# Fitting a minibinder to the helices of a pterin pyrophosphokinase

An arginine sits on one helix of this site, offering a positive charge just ahead of a run of alanines and larger hydrophobic side chains. It belongs to the target, 2-amino-4-hydroxy-6-hydroxymethyldihydropteridine pyrophosphokinase from Sphingomonadales, possibly represented here by a single domain. All structures and binding outcomes were computed, not measured.

Target sequence: MPHPHHGRPAHVVRAALIALDLCTLPVTAAAPIMASAPVGPSRRRYANCAALIETTLCPDALLDRLHAIEASFGRNRLGQRWRARTLDLDIILWSGGIHRTRRLTIPHPAYAGRDFVLGPALRIAPHWRDPKTCLCVKHAHARLTRRARLPKAPPPHA

Starting binder, 70 residues: QSSAERALDRFAADYDFPPDSPFVRRARRLIRANPGDPDVYEALKIFLYNLYLANGGDPADFDAYWRDLQ

Predicted complex (target, then binder):
Amino acid sequence: MPHPHHGRPAHVVRAALIALDLCTLPVTAAAPIMASAPVGPSRRRYANCAALIETTLCPDALLDRLHAIEASFGRNRLGQRWRARTLDLDIILWSGGIHRTRRLTIPHPAYAGRDFVLGPALRIAPHWRDPKTCLCVKHAHARLTRRARLPKAPPPHA
Amino acid sequence: QSSAERALDRFAADYDFPPDSPFVRRARRLIRANPGDPDVYEALKIFLYNLYLANGGDPADFDAYWRDLQ
Repeated sequence: MPHPHHGRPAHVVRAALIALDLCTLPVTAAAPIMASAPVGPSRRRYANCAALIETTLCPDALLDRLHAIEASFGRNRLGQRWRARTLDLDIILWSGGIHRTRRLTIPHPAYAGRDFVLGPALRIAPHWRDPKTCLCVKHAHARLTRRARLPKAPPPHA
Repeated sequence: QSSAERALDRFAADYDFPPDSPFVRRARRLIRANPGDPDVYEALKIFLYNLYLANGGDPADFDAYWRDLQ
């Protein structure tokens, strides 16, 4: 839950992008921040974004840096730790290709089924190619949205 | 001079970072381009906190230190 002074999730995302840049993880492109309508019984608001950063860090070291930034946001709220995450920073794709360790899998294993990832990513890196599927972000997004528009194939007996 | 710029300048002086070092100049440019921007202020606080820790600062003391920088 965001701090009341920064009460909108979009402000948390924007501050995180700026902090990445200041922390020597320069943001070379960022998609518009997409606020979601409250849904479900919690009525919690969400905001999503995708960004390109440049770094010489290996993926596990980058993950450590992202975790430090996430933790810093959780610490800034009246000296109390938040039980729920205020900010999630995930690595989706990497120019070095495939990375698999116990801590981190790149490409992110669920990204291609998530419009809240592919939509923003389309805005900043439509031609970035997934090294496992050979589909670029644009193609992955088109497949995801095409599948949502088409009815399921009827069962063979239907 | 904004409170964010005062905090940056005082932090840099306390830790002997040259005022023309790349990160100080980048941060100052951002603060000046976005006066009163609360997201820039929060990002600066997070950035300086990480430097404070890297230089042996005690996390329990940072909030008081941050107040004193302004």

That arginine, R14, formed salt bridges with the binder's D37 and D39. The binder's third helix ran on across the target's A15, I18, A19, L22 and C23, and also met a second target stretch bearing S72, F73 and R75. Each design was built on the reference, meaning the best design so far, and compared with it.

## The hydrophobic face and its charged edge

Binding was evaluated for A27M, A43G and I46R, which together hurt it badly in the prediction. No reliable pose emerged. The binder's A27 had only grazed the target's L22, but A43 had rested on A15, I18 and A19, and I46 on S72 and F73. Glycine removes packing surface and loosens helices, while arginine brings charge to a largely nonpolar spot, so either could have contributed.

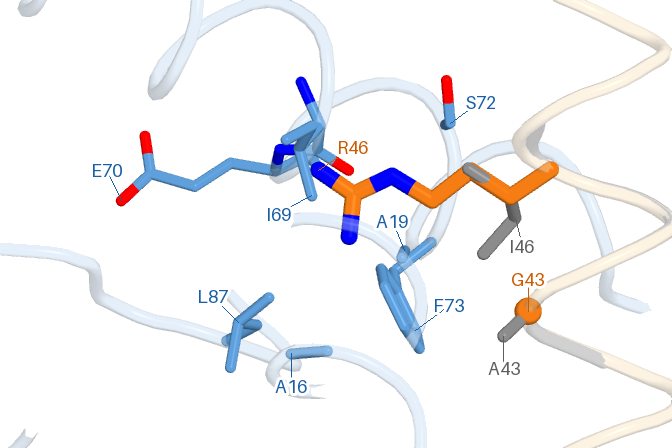
I46R and A43G laid onto the earlier pose near the target's A19, S72 and F73, with old side chains gray, new ones orange and target residues blue. Throughout, dashed lines are the polar contacts of just the one model drawn; a bond that most other predictions lack is treated as absent in the text.

The next design combined L30F, D37L and A43L. The predicted outcome was a steep decline, again without a trustworthy pose. Leucine could not keep D37's salt bridge to the target's R14, and larger side chains at binder positions 30 and 43 may have crowded the target's I18. The blame could not be divided among them.

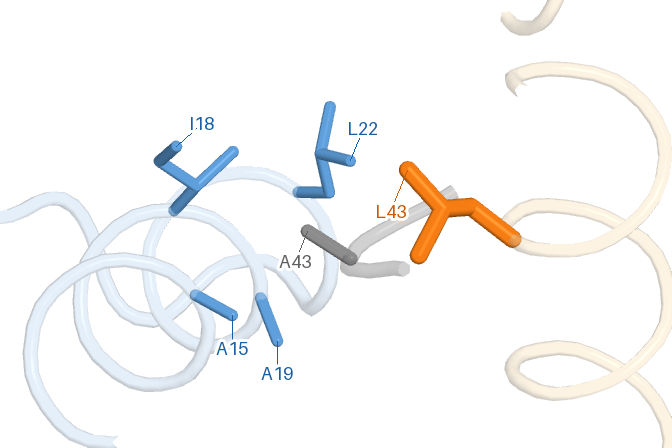
A43L laid onto the earlier pose beside the target's A15, I18, A19 and L22.

Under D37N alone, predicted affinity fell sharply, and the binder could not be placed with confidence. Asparagine is nearly the shape of aspartate but carries no charge. This suggested that the binder's loop needed the charge itself to engage the target's R14.

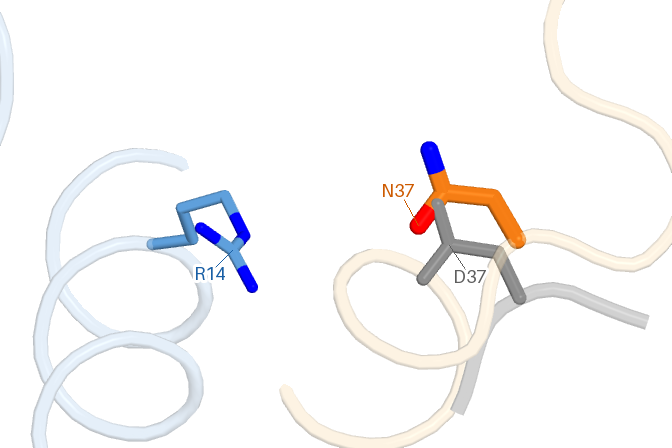
D37N beside the target's R14.

Tested by itself, L30F hurt predicted binding. The leucine, on the binder's second helix, had touched the target's I18 and L22, whereas phenylalanine touched only I18. A broad, flat ring probably fitted this spot less well. A hydrogen bond from the binder's E42 to the target's N76 also disappeared.

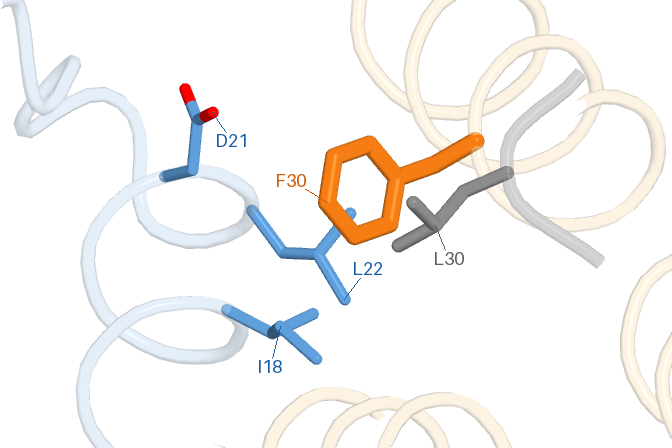
L30F near the target's I18, D21 and L22.

Another design carried F47Q on the third helix. The outcome for modelled binding was essentially no change, and the reference stayed. Glutamine lay against the target's L22 and C23 just as phenylalanine had, so an aromatic ring appeared unnecessary. The bond from binder E42 to target N76 was lost here too, at no evident cost.

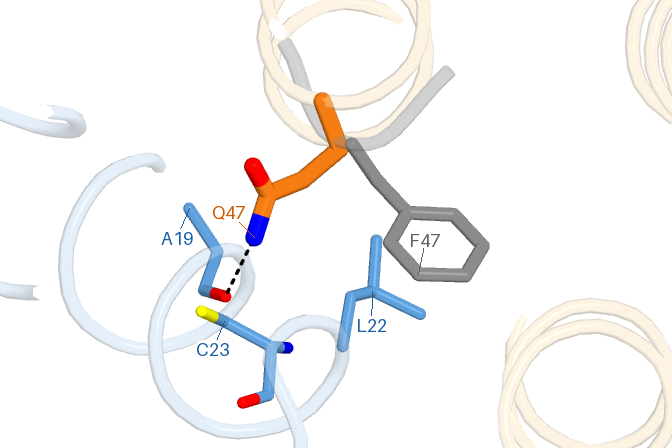
F47Q near the target's A19, L22 and C23.

Under D37S, V40I and E42Q, computed affinity dropped far below the reference, leaving no dependable pose. The binder's V40 had scarcely reached the target's I18, while E42 had contacted A15 and N76. Given the D37N result, losing the charge at position 37 might have been enough, so little could be concluded about the other replacements.

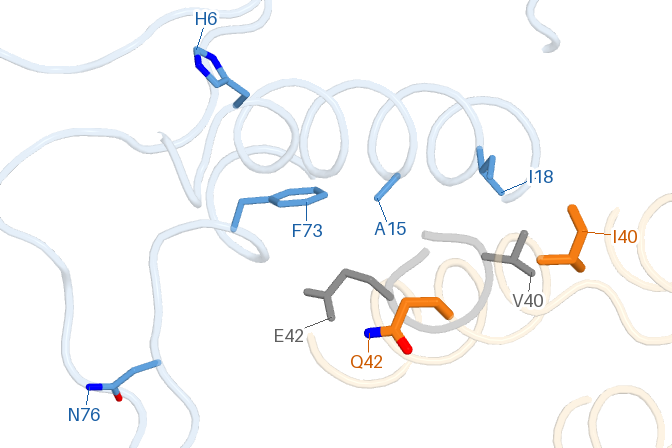
E42Q and V40I near the target's A15, I18, F73 and N76.

Binding was next modelled for L30G, which damaged it severely and left the pose uncertain. Glycine has no side chain to cover the target's I18 and L22, and it may also have destabilized the binder's second helix.

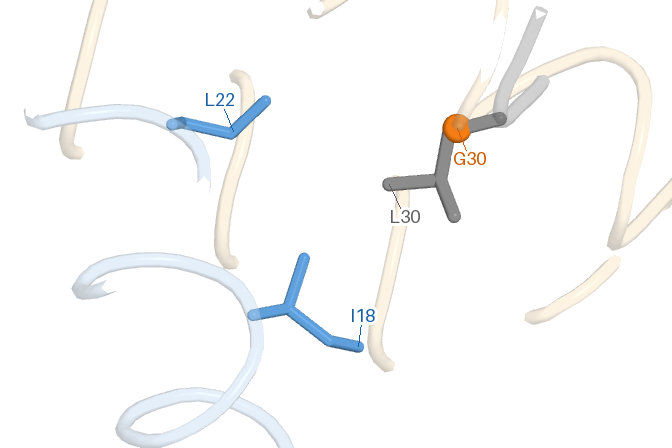
L30G opposite the target's I18 and L22.

A further design brought together A43Q, F47V and P59L. The predicted result was a large decline, with no convincing pose. Glutamine put a long polar group where alanine had fitted against the target's A15, I18 and A19. Valine shortened the side chain facing L22 and C23, and the binder's P59, on its fourth helix, had only brushed the target's R75. Crowding at position 43 was plausible but was not isolated.

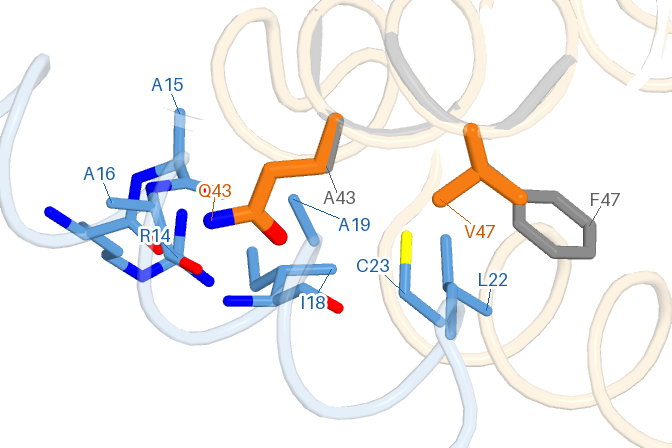
A43Q and F47V laid onto the earlier pose near the target's A15, I18, A19, L22 and C23.

With F47P, expected affinity went down. Proline still touched the target's L22 and C23, and the bond from binder E42 to target N76 vanished, but both had also been true of the neutral F47Q. The contacts therefore did not explain the decline. Proline's tendency to disrupt a helical backbone was a likelier cause.

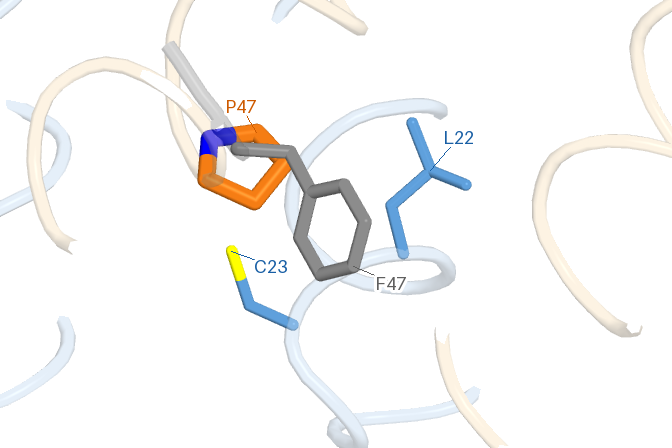
F47P beside the target's L22 and C23.

## The middle of the third helix and the loop end

Binding was evaluated for I46L, which weakened it in the prediction and gave no reliable pose. Leucine is the same size as isoleucine but branches farther from the backbone. Shape, as well as hydrophobicity, thus seemed to matter against the target's S72 and F73.

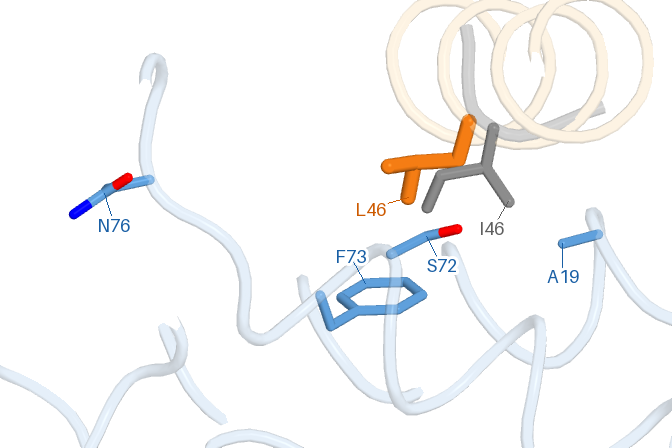
I46L near the target's A19, S72, F73 and N76.

At the start of the third helix came D39E. The computed outcome was a heavy loss, with the binder's placement in doubt. Aspartate had hydrogen-bonded to the target's H11, formed a salt bridge with R14 and nestled against both and A15. Glutamate kept the charge but added a carbon, probably overshooting that close arrangement.

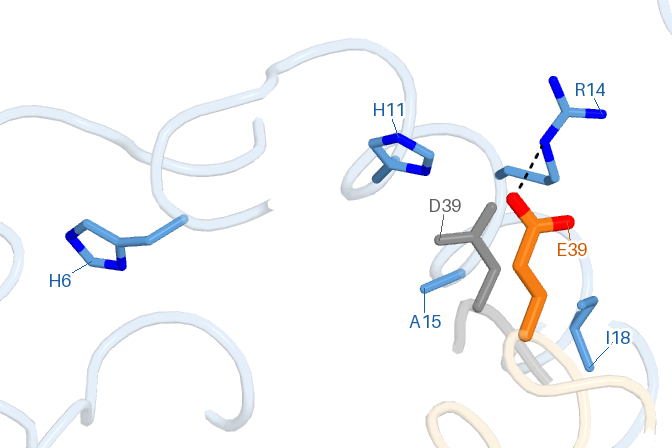
D39E near the target's H11, R14 and A15.

Under I46V, predicted affinity rose greatly, and this design became the reference. Valine kept the contacts with the target's S72 and F73 and gained A19, although the bond from binder E42 to target N76 was lost. It branches next to the backbone, like isoleucine, but is a carbon smaller. It may have let the helix settle closer, which would also fit leucine's poorer showing.

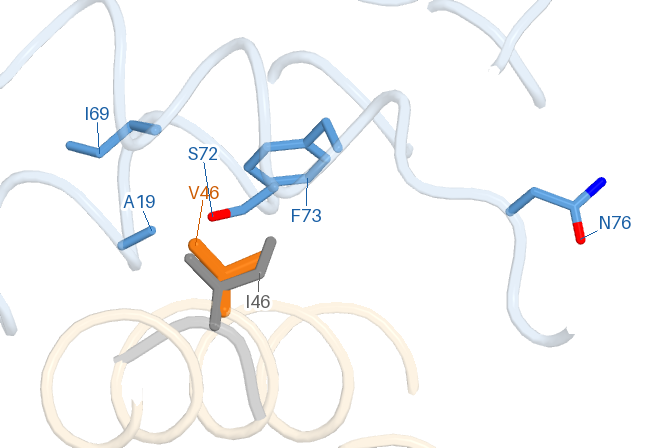
I46V among the target's A19, I69, S72 and F73.

## Around the target's S72

On the V46 reference, binding was evaluated for N50Q, which helped it in the prediction. Asparagine had hydrogen-bonded to the target's S72. Glutamine preserved that bond while also lying against A68 and bonding to its backbone, so the extra reach apparently paid off. Q50 was carried forward.

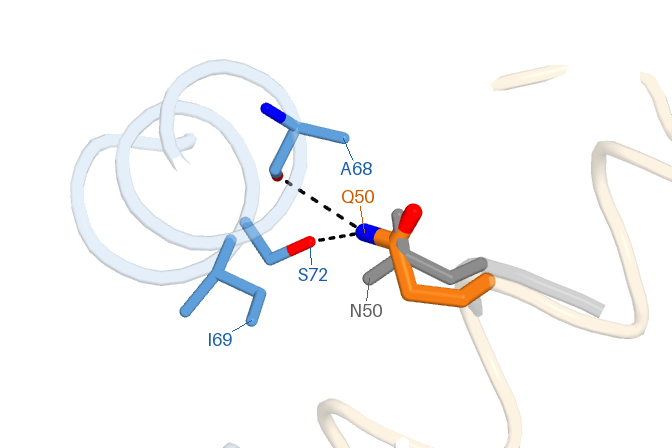
N50Q beside the target's A68, I69 and S72.

The binder then received F23E, K45R and F47M. The predicted outcome was an improvement, and all three entered the reference. The binder's K45 had sat near the like charge of the target's R75, whereas arginine formed a hydrogen bond to the backbone of the target's S72. Methionine maintained the packing on L22 and C23, and binder position 23 had no lasting target contact before or after. The new bond was an attractive explanation, but no design tested it alone.

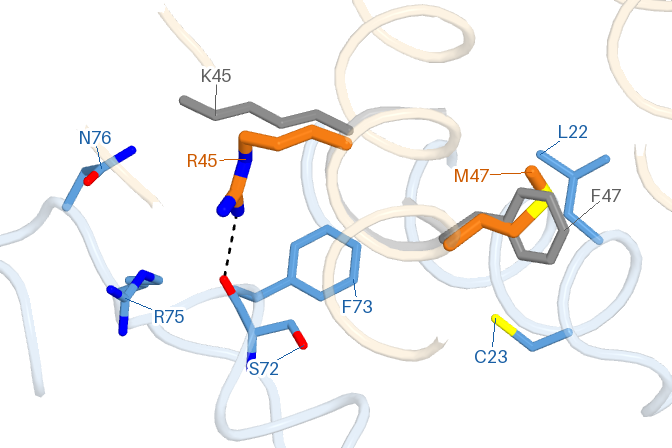
F47M and K45R near the target's L22, C23, S72 and R75.

## The second helix and the N-terminus

Under L30V, modelled affinity held about steady, and the replacement was not kept. In this reference the binder's L30 touched only the target's L22, and valine did the same. A smaller aliphatic side chain seemed sufficient, although this background differed from the one used for phenylalanine and glycine.

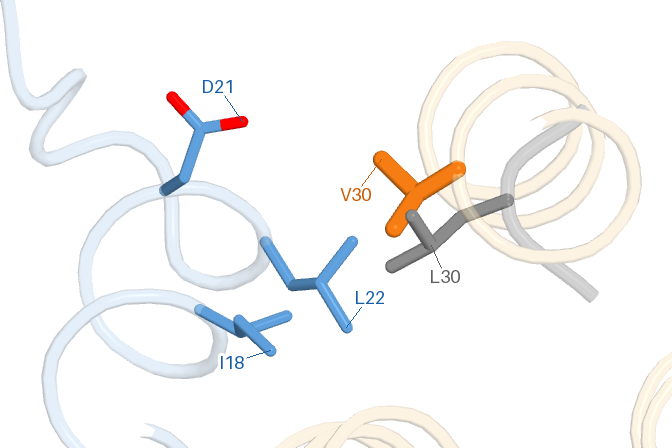
L30V near the target's I18, D21 and L22.

Binding was evaluated for Q1P, which neither helped nor hurt it appreciably in the prediction. Neither residue made a persistent contact with the target from the binder's N-terminus, and the reference kept Q1.

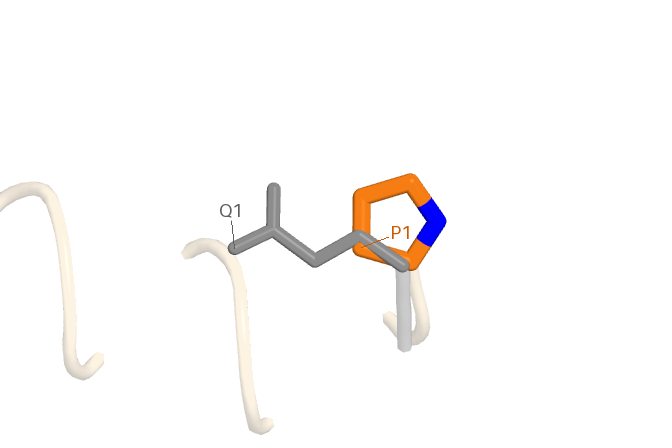
Q1P, with no target residue close enough to be drawn.

## The whole interface

The best design carried F23E, K45R, I46V, F47M and N50Q. It was predicted to bind far better than the starting binder, with a confidently modelled interface.

Final binder: QSSAERALDRFAADYDFPPDSPEVRRARRLIRANPGDPDVYEALRVMLYQLYLANGGDPADFDAYWRDLQ

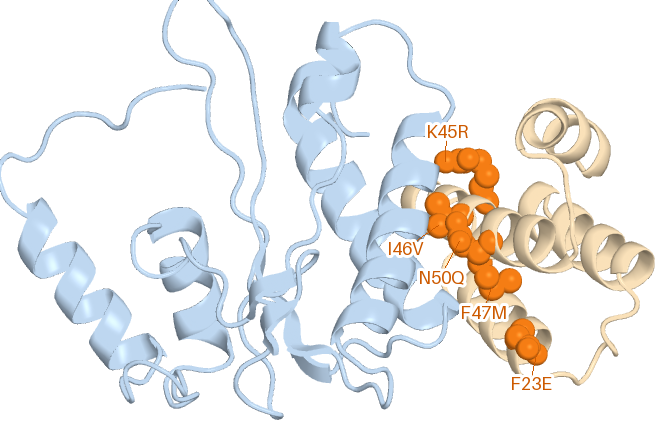
The final complex, with the target pale blue, the binder pale orange and side chains that differ from the start as orange spheres.

At the target's H11 and R14, the predictions favored short acidic side chains at binder positions 37 and 39. Removing the charge at 37 or lengthening the side chain at 39 was costly.

In the center, they favored compact nonpolar residues: V46 against the target's A19, S72 and F73, and A43 against I18 and A19. Leucine at 46 was disfavored. Every design that altered A43 fared badly, though always with other replacements present. Facing the target's L22, binder position 30 suited leucine or valine better than phenylalanine or glycine. Position 47 accepted phenylalanine, glutamine and, in combination, methionine, but proline was best avoided.

Around the target's A68 and S72, the predictions favored polar side chains long enough to reach the backbone: Q50 and, less certainly, R45. The final model also paired the binder's R26 with the target's D21, and held the target's R75 with Y49, the P59 backbone and D63, though none of these was tested alone. Overall, the modelled site rewarded a small, snug hydrophobic center bordered by charges and hydrogen bonds of just the right reach.